Side-chain changes in a minibinder for an archaeal DUF1922 protein

The binder covers a loop and the strand that follows it on a DUF1922 domain-containing protein from unclassified Candidatus Bathyarchaeota. This surface mixes proline and aliphatic side chains with lysine and arginine.

The target sequence is: MGAALSLGRYIVFICPRCGMPRYAREGQKTAKCLYCGFRISLNPLKVRILLRTESSRIAREAVEKYKAKSLPHRKKYFG

The starting binder, 86 residues long, is: GPSPNALLMAFSDRQHKRMQRMLYRFLRRMRRQGASKRRIRREFRRFIRRMPPLFRAVLRANRDAYLAGLLEMYENGEDDDGYENN

Co-folded model of the target and the binder:
């Protein structure tokens, strides 16, 4: 009964300006990119959504995984 | 059918941008026609049926979210992506 009214779903999305990932609650209208500061509209017509999950742990892990792929590889740093 | 997450993960960035452009053309057409929200809902069902199979599957699986996003943009007078990215 109460579970159907709990919309604690998380979305994982990609900043349209810099490509860095973030997560937020699905009901949130905007989110600020933590890397470049862009104010992201969380409308699926404006932002790429990678997954939806009820687990904040899964959402956070997905963000960390994409962040690792988005950063320059340390060994490539000095050639 | 595939889960909504599986369908979202099947998209490449290019495919997402292509579908996004098609959705914006739909939105602009509705605005030029002065469409009501009720007409937009009806026309969106027809729009989905004409989509390539992957896009159709994604839109069907996430219909409420995409429709809500379309109507929000329509109400706000937005009918393009607002970004000049390729």
């Amino acid at each position: 009964m109460g579970a159907a009214l709990s919309l604690g779903r998380y979305i994982v999305f990609i900043c349209p300006r810099c490509g860095m990932p973030r997560y937020a609650r699905e009901g949130q209208k905007t989110a600020k990119c933590l890397y470049c500061g862009f104010r992201i509209s969380l409308n699926p017509l404006k932002v790429r959504i990678l997954l939806r999950t009820e687990s904040s742990r899964i959402a956070r892990e997905a963000v960390e995984k994409y962040k690792a792929k988005s950063l320059p590889h340390r060994k490539k740093y000095f050639g | 059918g595939p889960s909504p997450n599986a369908l979202l993960m099947a998209f490449s960035d290019r495919q997402h941008k292509r579908m996004q452009r098609m959705l914006y053309r739909f939105l602009r057409r509705m605005r030029r026609q002065g469409a009501s929200k009720r007409r937009i809902r009806r026309e969106f069902r027809r729009f989905i049926r004409r989509m390539p199979p992957l896009f159709r599957a994604v839109l069907r699986a996430n219909r409420d979210a995409y429709l809500a996003g379309l109507l929000e943009m329509y109400e706000n007078g937005e009918d393009d992506d607002g970004y000049e990215n390729n």

Every structure and outcome here comes from computational prediction, and none from an experiment.

At the outset, binder helix 1 lies against target strand residues L50 to R52, helices 2 and 4 meet around target L45, and binder F11, D13 and H16 engage target R48. Each candidate makes one change to the best design so far and is compared with it.

Applied to this binder, L23I is predicted to be neutral for binding. Both isomers rest against target L45 from helix 2, so the position of the branch seems to matter little. Leucine stays.

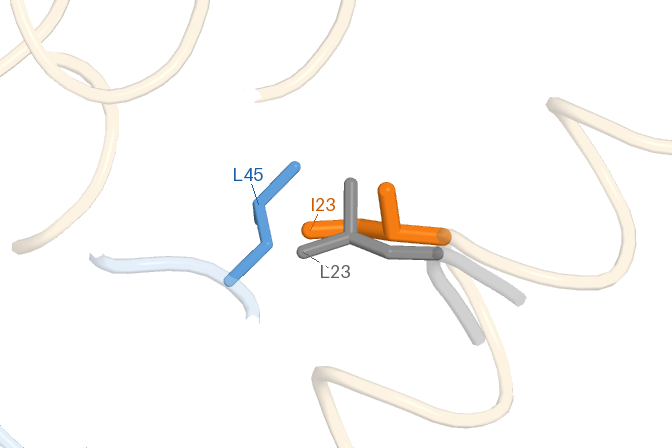
L23I beside target L45, with the old side chain gray, the new one orange and target residues blue. The close-ups each come from a single predicted structure, whose polar contacts are dashed; the discussion ignores those that don't recur across predictions.

A65M is predicted to improve binding. Alanine on helix 4 hardly reaches target P44 and R52, whereas methionine lies against both and against target I49. Its flexible, nonpolar chain plausibly fills space that alanine leaves empty, and binder D64 also gains a salt bridge to target R52. The change is carried forward.

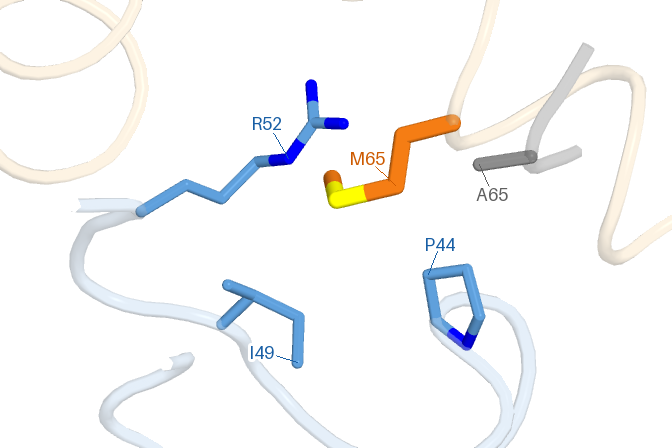
A65M with target P44, I49 and R52.

Against the target, Q20I is expected to make a better binder. Glutamine on helix 2 hydrogen-bonds to the backbone of target L45, while isoleucine only brushes that residue and P44 beside it. The contacts do not explain the gain, though a nonpolar side chain may suit these hydrophobic neighbors. Isoleucine is kept alongside M65.

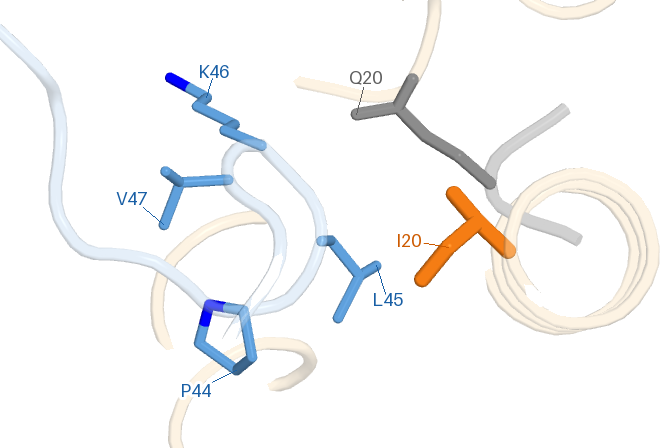
Q20I with target P44, L45, K46 and V47.

For D13P, the computed effect on binding is flat. Proline, early in helix 2, gives up the salt bridge to target R48, while binder L8 gains a backbone hydrogen bond to that arginine. The charge pair appears dispensable, but with nothing gained, aspartate remains.

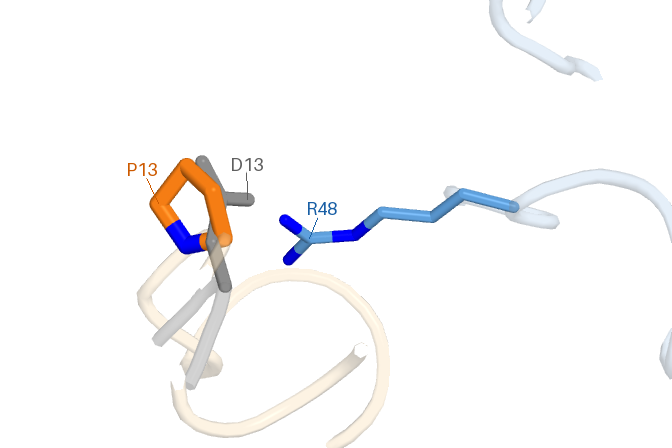
D13P beside target R48.

E78H is predicted to be neutral for binding the target. The glutamate, in the binder's C-terminal loop, pairs with target K46, and histidine finds no lasting partner. A salt bridge from a presumably mobile tail may be worth little. The change is not kept.

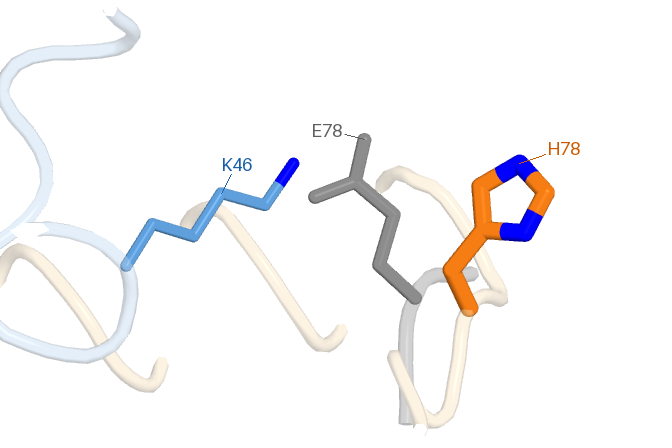
E78H beside target K46.

I20A is expected to make no difference to binding. Alanine still grazes target L45, and binder H16 gains a hydrogen bond to the backbone of target P44. This suggests that the earlier gain owes more to removing glutamine than to isoleucine's bulk. Isoleucine stays.

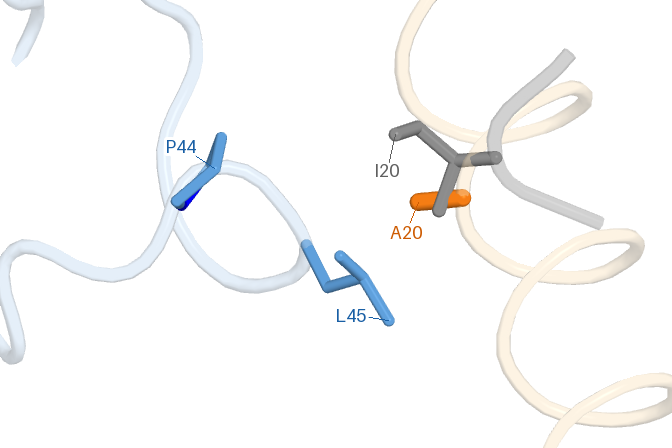
I20A with target P44 and L45.

I20Y is predicted to make for a worse binder. Where isoleucine touches lightly, tyrosine presses on target P44, L45 and V47 and hydrogen-bonds to the backbone of P44 and V47. Accommodating a large ring and its hydroxyl against this loop may cost more than those contacts return, and the candidate is dropped.

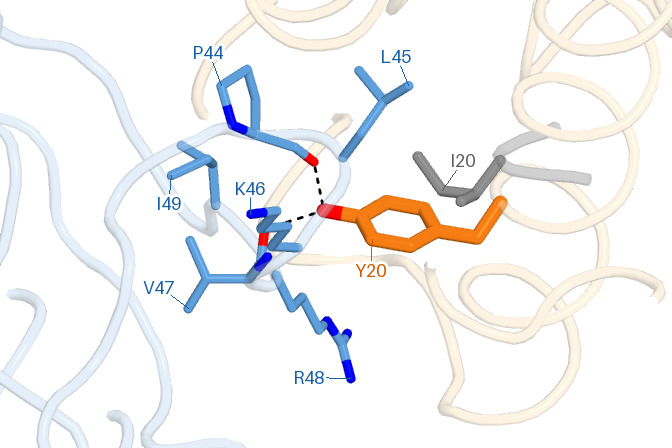
I20Y with the target stretch from P44 to I49.

Compared with the best design so far, S12D leaves computed binding level. Either residue in this binder loop only skims target R48, and the added negative charge forms no salt bridge with it. Serine is retained.

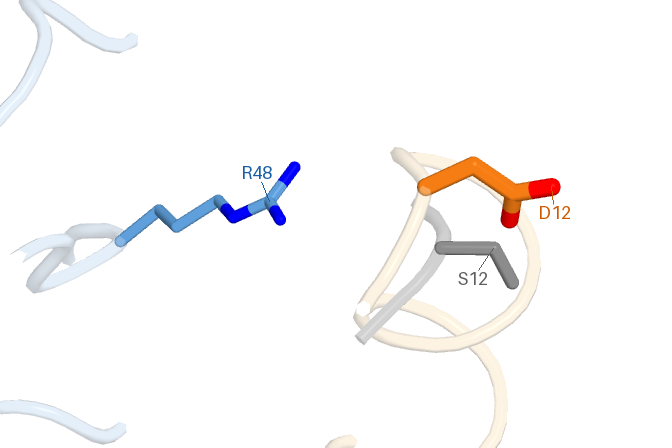
S12D beside target R48.

Applied to this binder, E72W is predicted to be detrimental to binding. Glutamate on helix 4 makes a salt bridge to target K29 and a hydrogen bond to target N43, and tryptophan scarcely meets either. The lost bonds need not be the cause, since a bulky indole may itself sit badly at this polar edge. Glutamate stays.

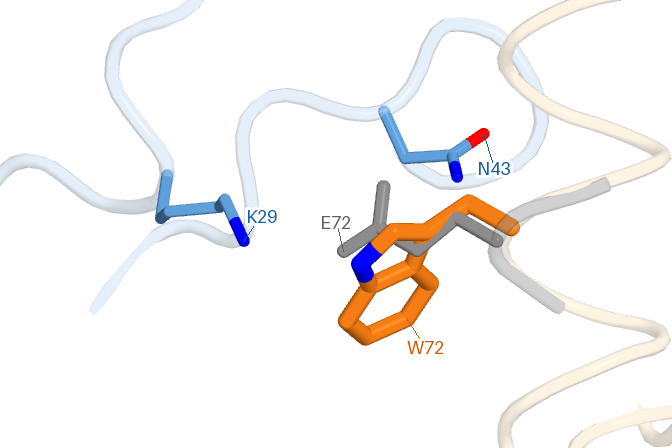
E72W with target K29 and N43.

Y83F is expected to leave binding as it is. In the best design so far, this tail tyrosine has no stable hold on the target, and phenylalanine has none either. The hydroxyl seems to have no role at the interface, and the change is not adopted.

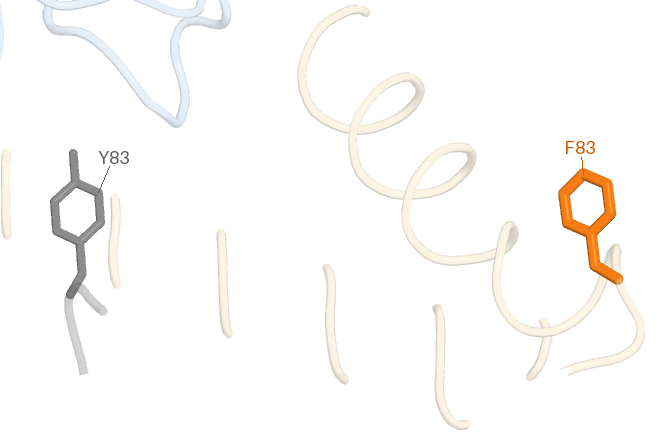
Y83F, with the old binder laid onto the new pose and no target residue near enough to draw.

Against the target, Y83A is predicted to give an equivalent binder. Alanine likewise makes no lasting contact, so the whole ring appears expendable. Tyrosine remains.

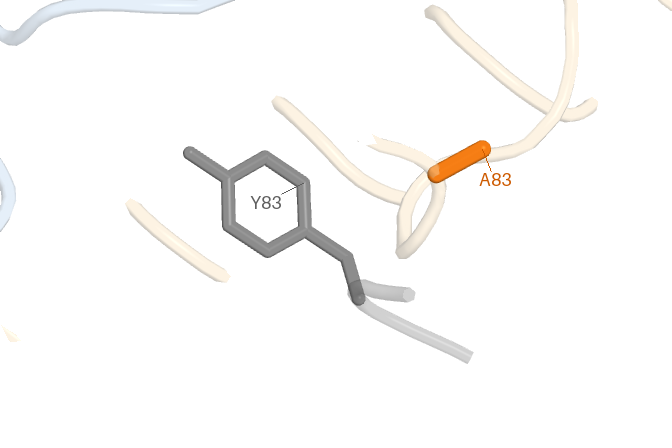
Y83A, with the old binder superimposed on the new pose and no target residue within drawing range.

For F11L, the computed outcome is positive for binding. This loop residue hydrogen-bonds to target R48 through its backbone with either side chain. Binder L8 gains a backbone bond to the same arginine, while binder L8 and N62 lose contacts with target R52. The smaller leucine may let the main chain settle more favorably, although its own contacts show no cause. It joins I20 and M65 in the best design so far.

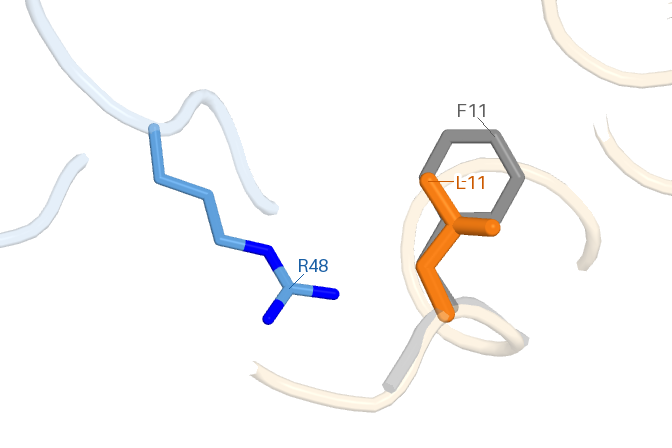
F11L beside target R48.

L70P is predicted to be severely detrimental to binding. Leucine on helix 4 sits against target L45, which proline hardly reaches. The binder shifts, its Y24 loses both packing and a hydrogen bond with target L45, and its G69 loses the backbone bond to target N43. Proline lacks an amide hydrogen and likely distorts the helix as well as removing hydrophobic contact. Leucine stays.

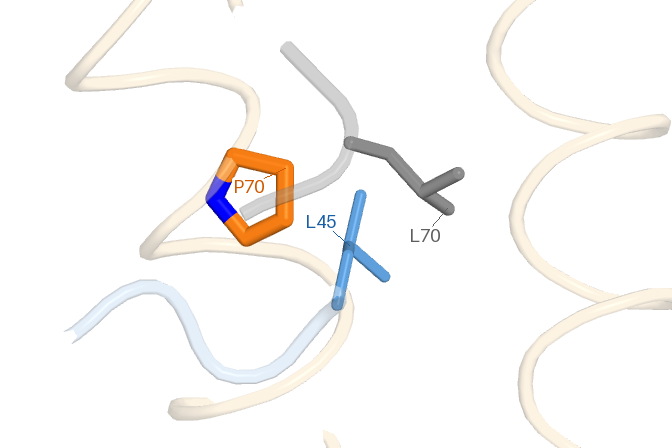
L70P beside target L45.

H16G is expected to impair binding greatly. Histidine on helix 2 lies against target R48, whereas glycine offers no lasting contact, and the backbone bond from binder L8 to that arginine also goes. Lost support for the arginine and a floppier helix could both contribute. The candidate is set aside.

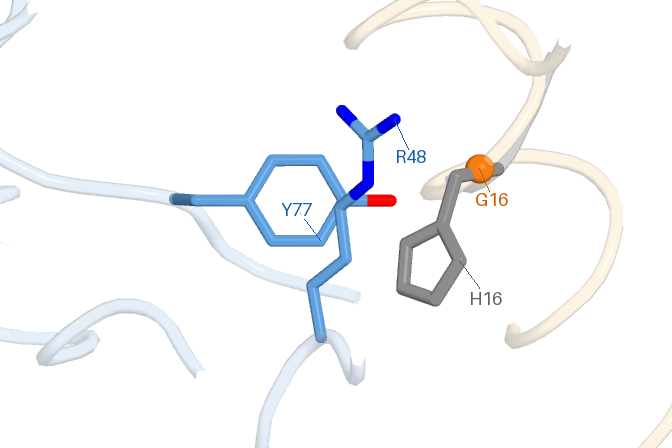
H16G with target R48 and Y77.

As modelled, D13W makes for an essentially unchanged binder. Tryptophan replaces the salt bridge to target R48 with packing against it, as aromatic rings often do with arginine. Together with the proline result, this suggests a permissive position. Aspartate is retained.

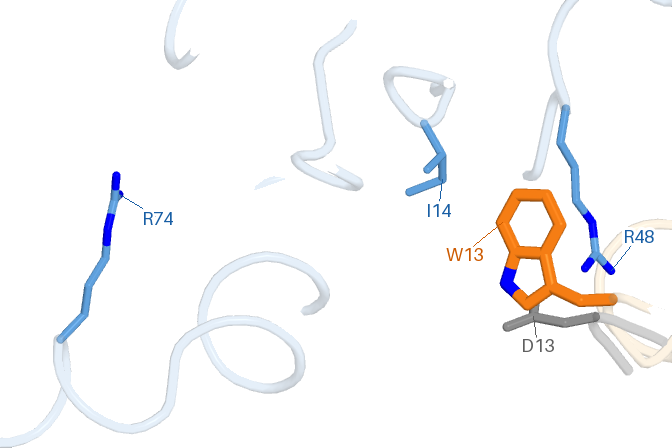
D13W with target I14, R48 and R74.

Set against the best design so far, H16W is flat for computed binding. Tryptophan preserves the contact with target R48 and adds target V47, while binder Y83 picks up contacts too. Given the glycine result, a ring against the arginine seems to be what counts, with no reward for a larger one. Histidine stays.

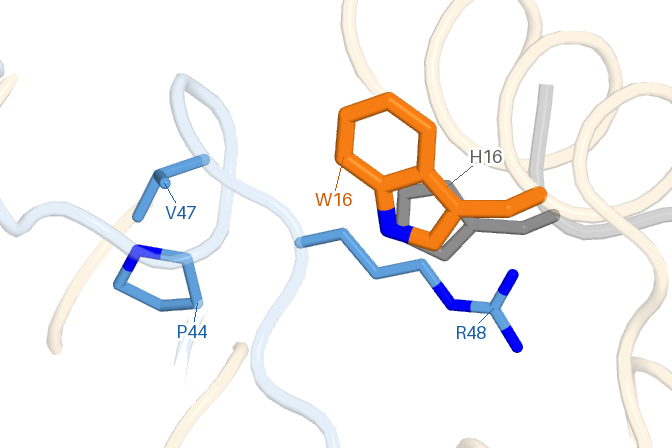
H16W with target P44, V47 and R48.

Applied to this binder, E72G is predicted to be neutral for binding. Glycine abandons both the salt bridge to target K29 and the hydrogen bond to target N43 at no evident cost. That points to bulk as the trouble with tryptophan here. Glutamate remains.

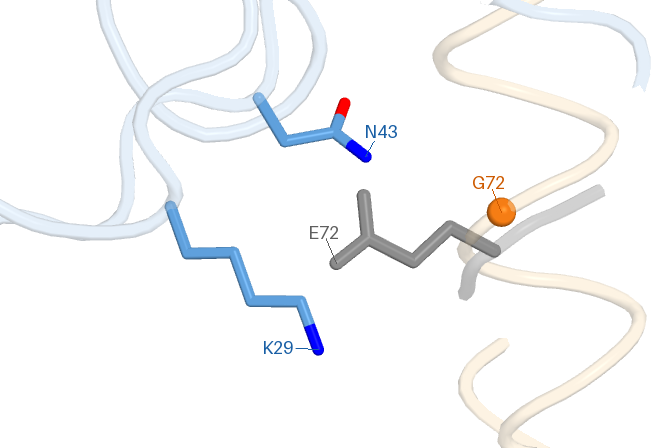
E72G with target K29 and N43.

Y83W is predicted to have no effect on binding. Unlike tyrosine, tryptophan settles against target K46 and V47, and binder D64 pairs with target R52. These added contacts bring no advantage, perhaps because pinning down a loose tail has its own cost. The change is not kept.

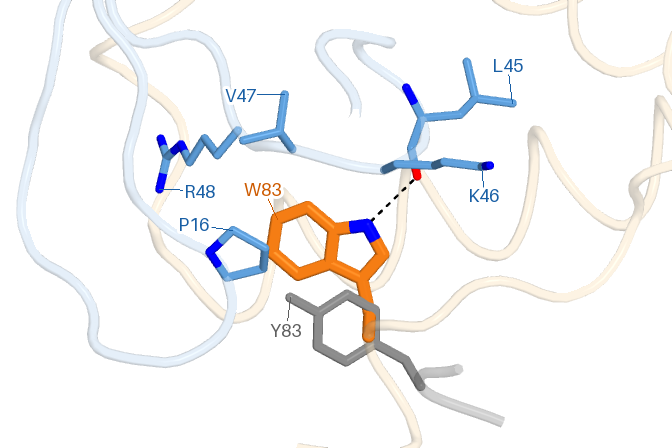
Y83W with target P16 and L45 to R48.

Against the target, M65W is expected to make a far worse binder. Tryptophan touches target P44, I49 and R52 as methionine does, and reaches target I11 as well. Binder E72 loses its salt bridge to target K29, but E72G suggests that is minor. More likely the rigid indole is too large for a space that methionine can adapt to. Methionine stays.

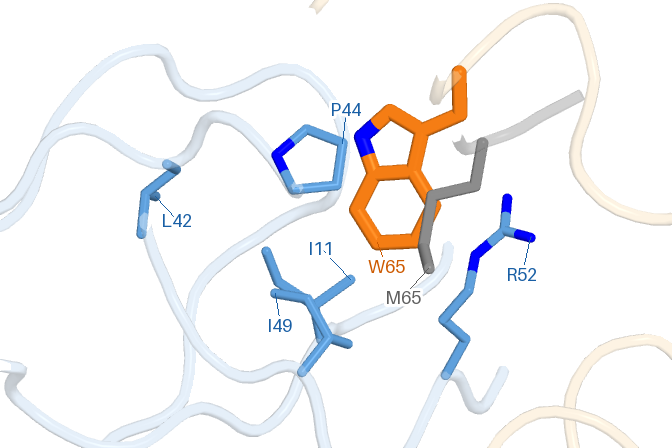
M65W with target I11, L42, P44, I49 and R52.

The best design overall carries F11L/Q20I/A65M and is predicted to bind far better than the start, with a confidently modelled interface. Its sequence is: GPSPNALLMALSDRQHKRMIRMLYRFLRRMRRQGASKRRIRREFRRFIRRMPPLFRAVLRANRDMYLAGLLEMYENGEDDDGYENN

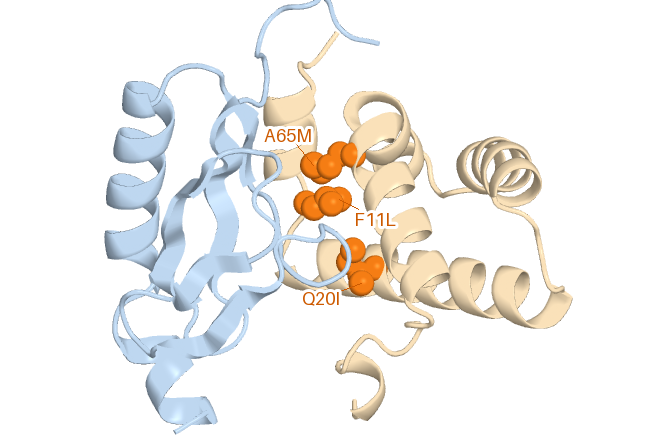
The whole final complex, with the target pale blue, the binder pale orange and the side chains that differ from the start as orange spheres.

The predictions favor a binder that surrounds target P44 and L45 with nonpolar side chains and supports target R48. On the binder, that means a flexible hydrophobic residue such as methionine at 65, leucine at 70 in an intact helix, and a ring such as histidine or tryptophan at 16. Position 20 does best with a small or medium nonpolar side chain, 23 accepts leucine or isoleucine, and leucine is preferred to phenylalanine at 11, where the backbone makes the contact.

Although the target surface is basic, the salt bridges from binder positions 13, 72 and 78 each appear dispensable, and the changes tried at 12 and 83 make little predicted difference. The things to avoid are large aromatics at 20, 65 and 72, even where they add contacts, along with glycine at 16 and proline at 70.